Engineer: The target is a cytochrome c domain-containing protein from Azonexaceae: MAEIDKRFLAALALLITSSSHAAEPIPAASVVRFNTVCANCHEGECSGRLSFHTGAKEARGHMQRYLGSITDSEALNLFGLLRHTKEECAHYPLASPLRIDHQLGTSELAAWRNSREGGYFIPLGALGKGEYLLRLDFSAAGNGKMKLTDDRFEPLFEENLCTQQNALEFRFKAEGGPHFLTIKAPVVVDRLLLKAAPQP

The starting minibinder is: MTAEEKLRALVDEGEVEIEDVLSFLYRQIPAESKKLLREFQREYVLEGKNSPELRRKIFDERLAEFLANTDLSGVEITAETVREAAAQ

A model of the two together, with the target as the first chain:
């Protein structure tokens, strides 16, 4: 059993090296920033290709008008997210830390908060077809908007947030696939809980 | 000329590309009205991937359906306005 066909090893090695050519994953922080700022104008803008004549370099000036000074790598990340939206017609994939009937607290949610501009973009994970309850508790409330979408940008609900509410609970139906919660408000979320809703 | 006839003419004459039209339409429509447009775009981009012929067929069929349910009467449709919207 120690002897392995050279052709088999060469094919395996080629597959491994092919995988090493894959683009580096875009950091979650860039995805959060894109979806809390850039997506104000670009959410769901699927067209099959970028319309720019140049790449991320020329787009950098546009990005800096909205974000202030950014590094070259962040400009490339944000440009890549726009390309993904236009070419794949879906949200950029993110692994979700959330499990059904478990909660995320402030420290876990910080990874999904835009620390500079405020707001959240929280991957809820792939949800099977069914009904769910989403509960949010806020340690700091504020005016703004909250939206739940699937990975194809279809809204399942949209809600206005106001300073008088420290907790919200919503029932929604999922049809499958990844889901994302976007919060565009100067709030601090204390707890997020997602439950499968019992049905008769 | 209808909005459909104007957009088709721009594409047929080579003044704009279909992808420019899709971006242009996306920019004209209120967010609450975008479901049909997203379905059109996804079909064009994903089902027509790697087949320019299939993409053209999808565009030809779905543009009419989309515009029958969409009012663009206040929107200027020229090569310049379509290109400018797509360049954003």
């Amino acid at each position: 059993m120690a002897e392995i066909d050279k052709r088999f090893l060469a094919a395996l090695a080629l597959l491994i090296t092919s995988s090493s050519h894959a683009a580096e994953p875009i950091p979650a922080a860039s995805v959060v920033r894109f979806n809390t700022v850039c997506a104000n104008c670009h959410e769901g803008e699927c067209s099959g290709r970028l319309s720019f004549h140049t790449g991320a370099k020329e787009a950098r000036g546009h990005m800096q008008r909205y974000l202030g000074s950014i590094t070259d790598s962040e400009a490339l990340n944000l440009f890549g997210l726009l390309r993904h939206t236009k070419e794949e017609c879906a949200h950029y994939p993110l692994a979700s830390p959330l499990r059904i009937d478990h909660q995320l607290g402030t420290s876990e949610l910080a990874a999904w908060r835009n620390s500079r501009e405020g707001g959240y973009f929280i991957p809820l994970g792939a949800l099977g077809k069914g009904e769910y309850l989403l509960r949010l508790d806020f340690s700091a409330a504020g005016n703004g908007k909250m939206k739940l979408t699937d990975d194809r940008f279809e809204p399942l609900f949209e809600e206005n947030l106001c300073t008088q509410q420290n907790a919200l609970e919503f029932r929604f139906k999922a049809e499958g696939g990844p889901h994302f919660l976007t919060i565009k408000a100067p709030v601090v979320v204390d707890r997020l809980l997602l439950k499968a809703a019992p049905q008769p | 000329m209808t909005a459909e006839e104007k957009l088709r003419a721009l594409v047929d004459e080579g003044e704009v590309e279909i992808e420019d039209v899709l971006s242009f339409l996306y920019r004209q429509i209120p967010a609450e009205s975008k479901k049909l447009l997203r379905e059109f775009q996804r079909e064009y981009v994903l089902e027509g991937k790697n087949s320019p012929e299939l993409r053209r067929k999808i565009f030809d069929e779905r543009l009419a359906e989309f515009l029958a349910n969409t009012d663009l009467s206040g929107v200027e449709i020229t090569a310049e306005t379509v290109r400018e919207a797509a360049a954003q």

Every gain, loss or tie discussed here, like every structure, is computed rather than measured.

Engineer: The first trial changes the binder's A to S at position 86, where alanine grazes target S51. What happens to the bound state?

Analyst: Its predicted stability is about the same. Serine only brushes target S51 and K86, so the starting design remains the parent.

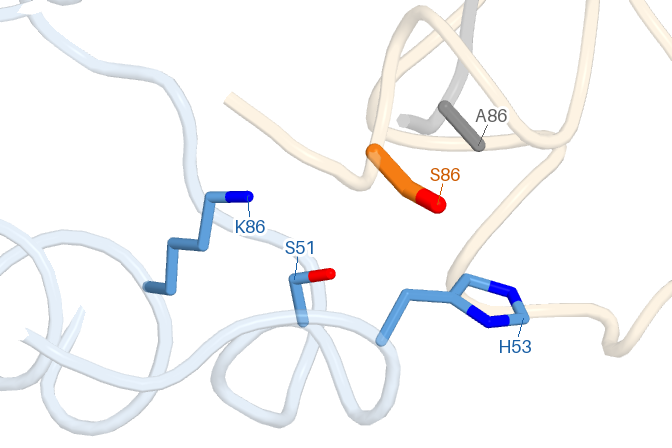
A to S at position 86 near target S51, H53 and K86, with old side chains gray, new ones orange and target residues blue. Dashes in these pictures mark polar contacts in a single prediction; the text goes by what most predictions agree on, which may be fewer bonds.

Engineer: Next come Y to H at position 26, A to S at 86 and A to N at 87. Y26 lies against target E43, G44 and E45, hydrogen-bonding to E43's backbone; the alanines graze S51 and F52. Does binding strengthen?

Analyst: Yes, stronger binding is predicted, and this becomes the parent. H26 keeps the backbone bond with a smaller, polar ring, while S86 brushes target R49 and N87 brushes H53 and T54. Serine alone made little difference, so the other mutations probably matter more.

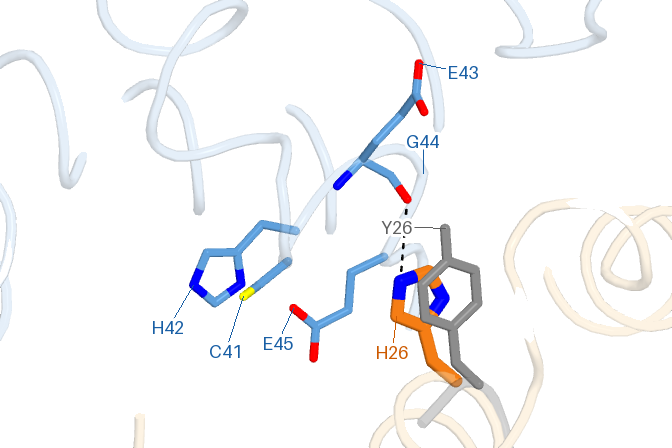
Y to H at position 26, with target C41 through E45.

Engineer: How would binding shift with E to S at position 19 and L to M at 46? The old residues touch target R49 and C89, respectively.

Analyst: It would probably strengthen, and both carry forward. S19 rests on target S47, and flexible M46 reaches E88 as well as C89. Binder Q88 gains a backbone hydrogen bond to H62, though D20 loses its salt bridge to R49. Neither mutation can be credited alone.

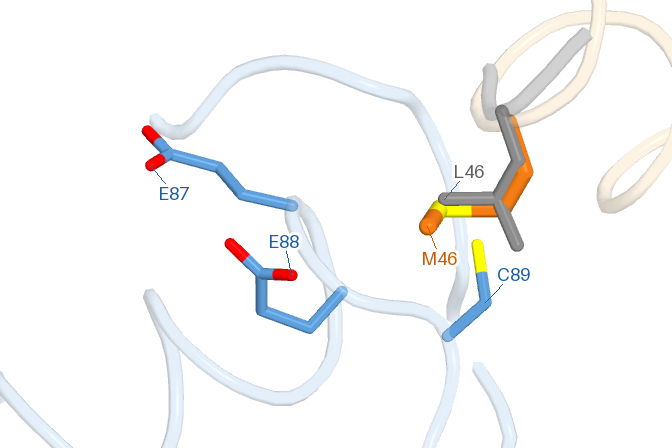
L to M at position 46, with target E87, E88 and C89.

Engineer: Consider L to V at position 22, M to Y at 46 and K to I at 49. L22 contacts target S47, M46 contacts E88 and C89, and K49 pairs with E88. Is binding raised, lowered or preserved?

Analyst: Lowered sharply, in the prediction, with no reliable placement of the binder. Removing a salt bridge while reshaping two packing residues may be too much.

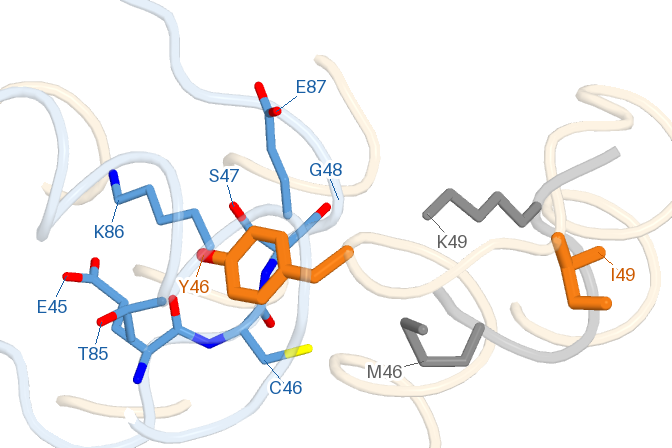
M to Y at position 46 and K to I at 49, overlaid on the parent's pose near target C46, S47 and E87.

Engineer: Take S to A at position 19, H to F at 26 and R to S at 55. S19 touches target S47, H26 bonds to the C41 and E43 backbones, and R55 grazes G48. Stronger, weaker or unchanged?

Analyst: Weaker, as modelled. A19 still touches S47, but S55 has no lasting contact and M46 leaves target C89. F26 packs without hydrogen-bonding, which could explain part of the decline.

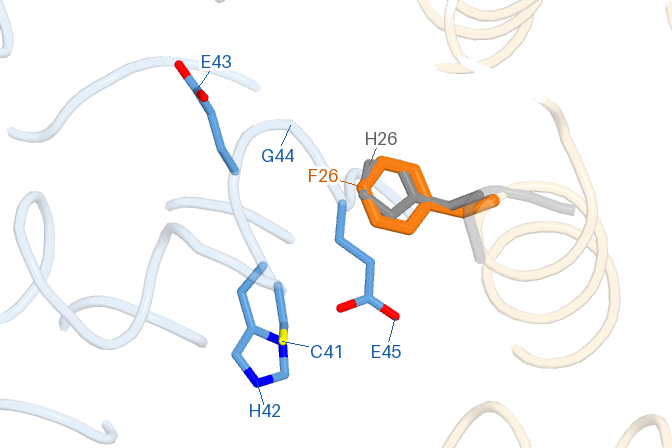
H to F at position 26, with target C41 through E45.

Engineer: Now L to A at position 22, H to S at 26 and A to T at 85. These contact target S47, the C41 to E45 stretch and, faintly, E45. True or false: the variant binds less tightly than the parent.

Analyst: True, it is predicted to bind far less tightly, and its pose is uncertain. Shrinking two interface side chains plausibly removes support for this target loop.

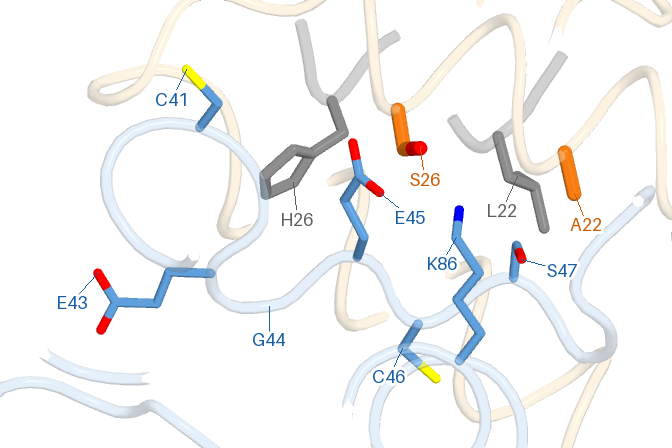
H to S at position 26 and L to A at 22, with target E43, E45 and S47.

Engineer: What do R to W at position 38 and N to S at 87 do to the complex? R38 lies on target F153 and salt-bridges E154; N87 bonds to H53's backbone.

Analyst: The modelled complex is greatly destabilised. W38 rests on target P155 instead, and S87 has no steady partner. Tryptophan cannot replace the charge and serine may be too short, so either could contribute.

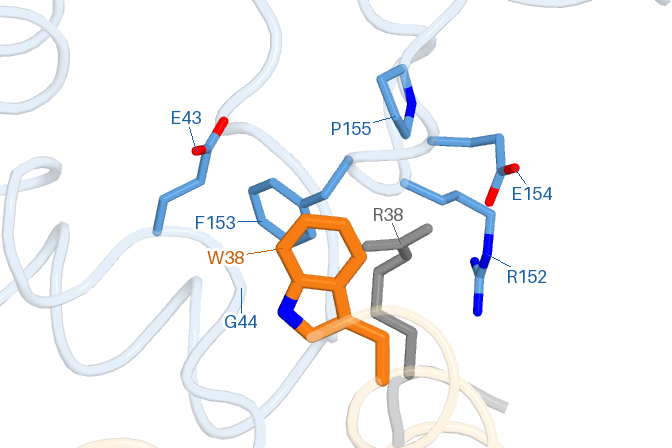
R to W at position 38, with target F153, E154 and P155.

Engineer: Does K to E at position 49 give stronger binding than the parent? The lysine forms a salt bridge with target E88.

Analyst: No, predicted binding weakens severely. E49 finds no partner, and binder R38, R42 and M46 each lose a contact. This mutation stands alone, suggesting that the positive charge helps anchor the region.

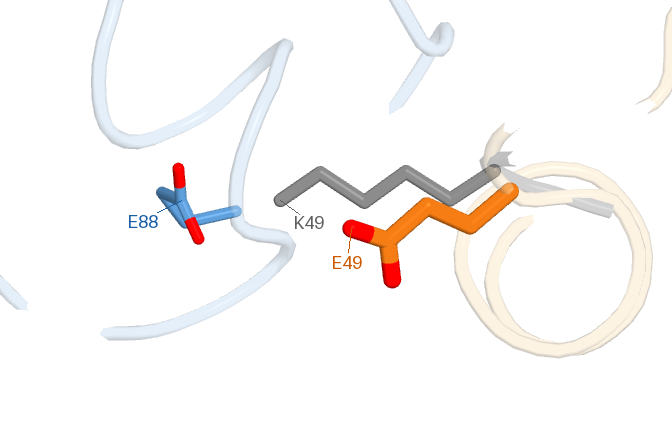
K to E at position 49, with target E88.

Engineer: How would binding respond to E to R at position 17 and K to S at 49? They pair with target R49 and E88, respectively.

Analyst: It would likely weaken greatly, and no dependable pose emerges. Both charge pairs are removed, and R17 would face another arginine.

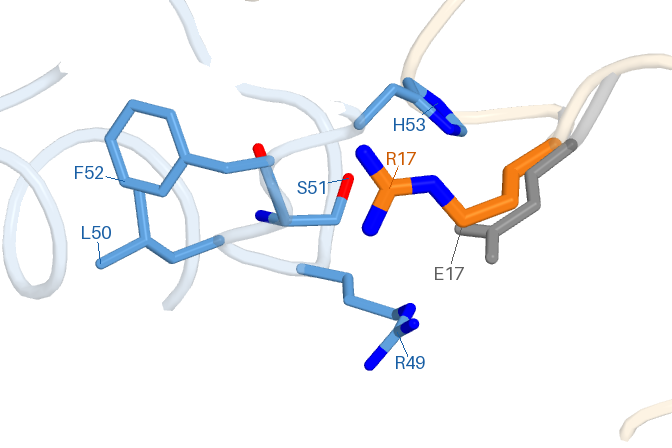
E to R at position 17, overlaid on the parent's pose near target R49.

Engineer: Consider N to Q at position 87, where asparagine rests on target H53 and bonds to its backbone. Does affinity rise, fall or hold?

Analyst: Computed affinity falls. Q87 makes no steady contact, and binder D20 also loses H53. Serine lost this contact too, so asparagine's length seems to place its amide well.

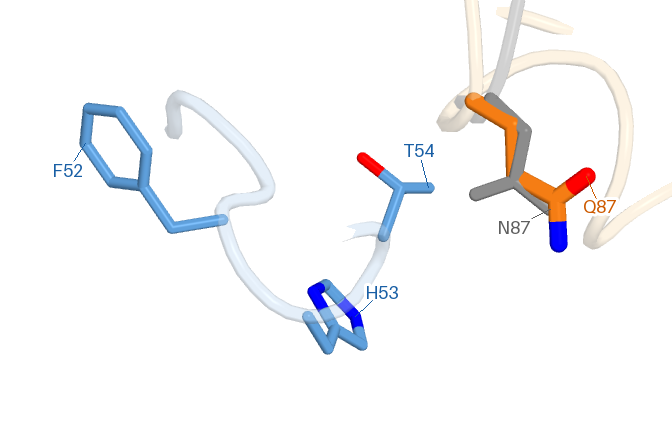
N to Q at position 87, with target F52, H53 and T54.

Engineer: Classify R to K at position 42 with R to E at 83. R42 bonds to target C89's backbone and lies against R152 despite their like charges; R83 rests on H53.

Analyst: A much weaker binder, by prediction. Neither replacement holds a contact. Arginine's broad, flat end may matter here, since lysine keeps the charge yet loses the contacts, but the mutations cannot be separated.

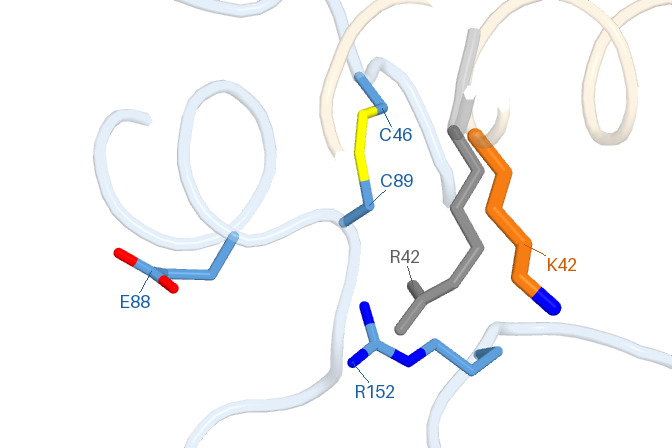
R to K at position 42, with target C89 and R152.

Engineer: Next are S to A at position 23, which hydrogen-bonds to target E45, and R to Q at 42, which contacts C89 and R152. True or false: binding is looser.

Analyst: True, much looser in the model. Q42 keeps the backbone bond and packing, but A23 cannot bond to E45, and binder D20 and R83 lose packing against H53. The missing hydroxyl may contribute.

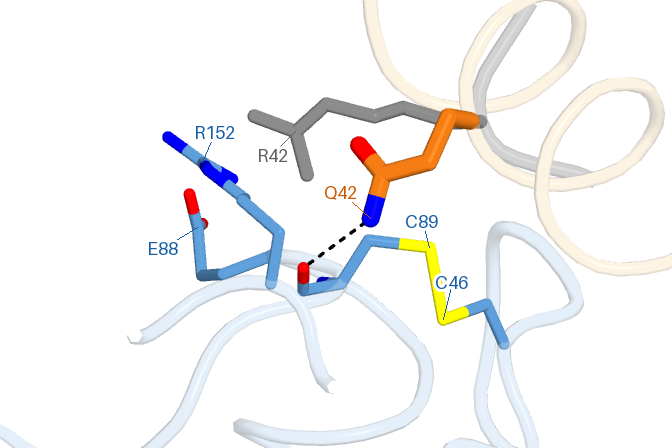
R to Q at position 42, with target C89 and R152.

Engineer: How does the bound state fare with E to D at position 17, D to W at 20 and K to L at 35? E17 pairs with target R49, D20 hydrogen-bonds to H53, and K35 pairs with E154.

Analyst: It is predicted to be far less stable. D17 retains its salt bridge, but W20 only packs against H53 and L35 merely grazes E154. The lost polar interactions are the likelier causes.

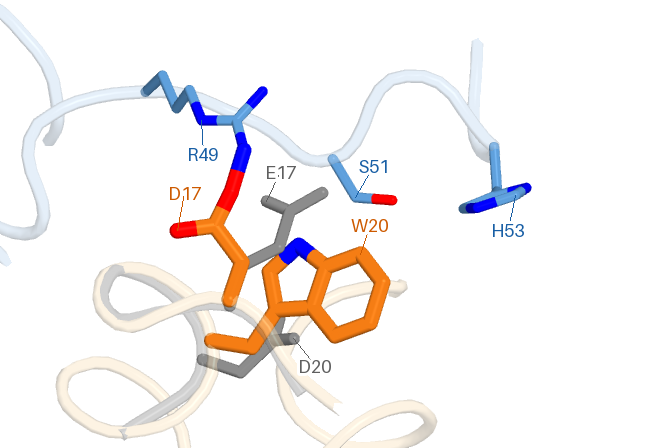
D to W at position 20 and E to D at 17, with target R49 and H53.

Engineer: Do R to P at position 38 and S to D at 86 improve on the parent? R38 contacts target F153 and E154; S86 brushes S51, F52, H53 and K86.

Analyst: No, predicted binding drops steeply, with no trustworthy pose. Proline removes a salt bridge and probably distorts the helix, while aspartate's share is unclear.

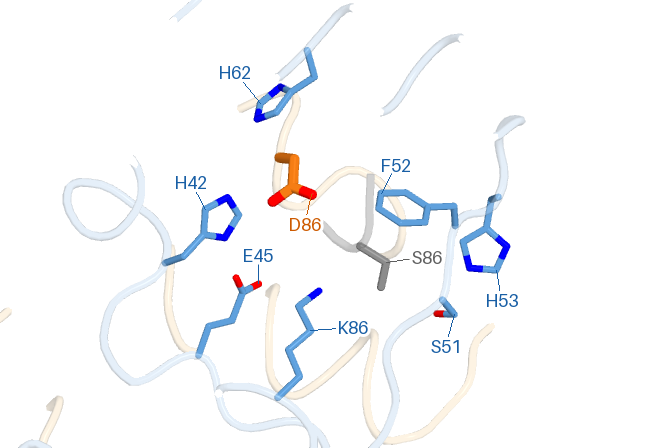
S to D at position 86, overlaid on the parent's pose near target S51, H53 and K86.

Engineer: What would Q to M at position 41 do? Glutamine lies against target C46 and bonds to its backbone.

Analyst: Binding would probably strengthen, making this the parent. M41 stays against C46 without the hydrogen bond. A nonpolar side chain may suit the cysteine better, although no added contact explains the gain.

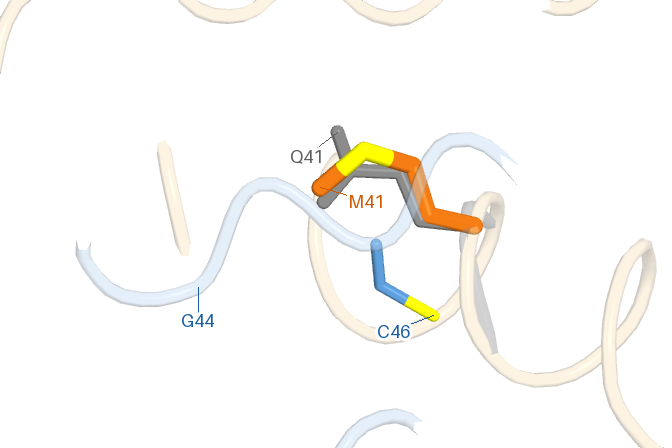
Q to M at position 41, with target G44 and C46.

Engineer: Consider R to E at position 55, where arginine only grazes target G48. Is binding raised, lowered or preserved?

Analyst: Lowered, according to the prediction. E55 has no lasting contact, binder V45 leaves G48, and M46 leaves E88 and C89. R55 may support that packing indirectly, as M46 also slipped in the variant with serine here.

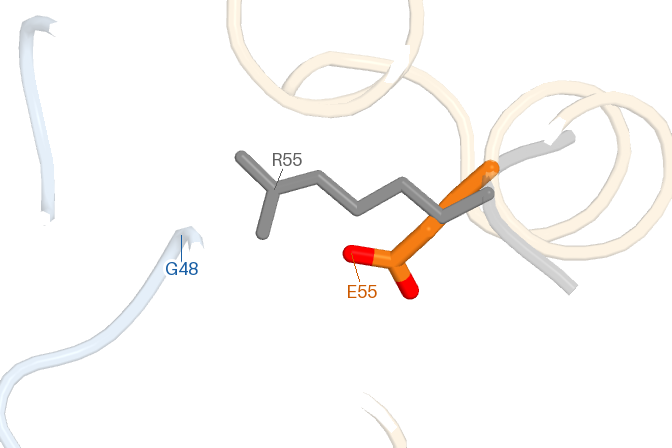
R to E at position 55, with target G48.

Engineer: Where does S to E at position 23 belong: stronger, weaker or unchanged? Serine hydrogen-bonds to target E45.

Analyst: Weaker, as computed. E23 gains salt bridges to target R49 and K86 and a bond to S47, but sits near the like-charged E45. Binder D20, R83 and N87 each lose an interaction with H53, which apparently outweighs the gains.

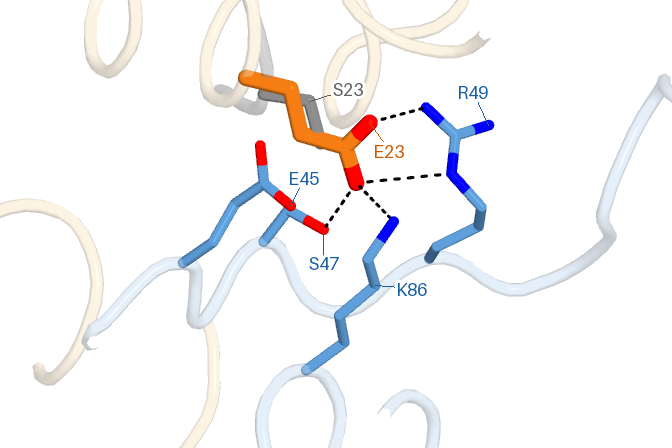
S to E at position 23, with target E45, S47, R49 and K86.

Engineer: Which design is best overall?

Analyst: The one carrying S19, H26, M41, M46, S86 and N87, predicted to bind far better than the start, with a confidently modelled interface: MTAEEKLRALVDEGEVEISDVLSFLHRQIPAESKKLLREFMREYVMEGKNSPELRRKIFDERLAEFLANTDLSGVEITAETVREASNQ

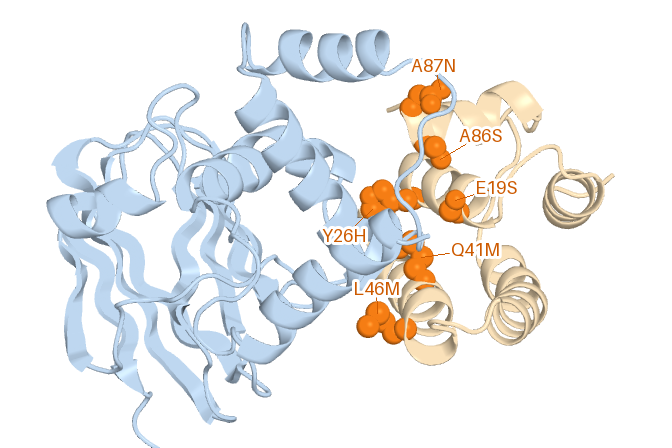
The final complex, with the target pale blue, the binder pale orange and changed side chains as orange spheres.

Engineer: What does this target want from a binder?

Analyst: The predictions favor complementary charges: binder E17 against target R49, R27 against E45, K35 and R38 against E154, and K49 against E88. They favor nonpolar side chains at binder positions 22, 41, 45 and 46, covering target C46, S47 and C89, with R42 alongside.

Well-fitted hydrogen bonds complete the interface: binder H26 to the target backbone, S23 to E45, and D20 and N87 to H53, where R83 also packs. Many of these preferences rest on combined mutations or on contacts alone. The clearest things to avoid are glutamate at binder position 23, 49 or 55, and lengthening N87.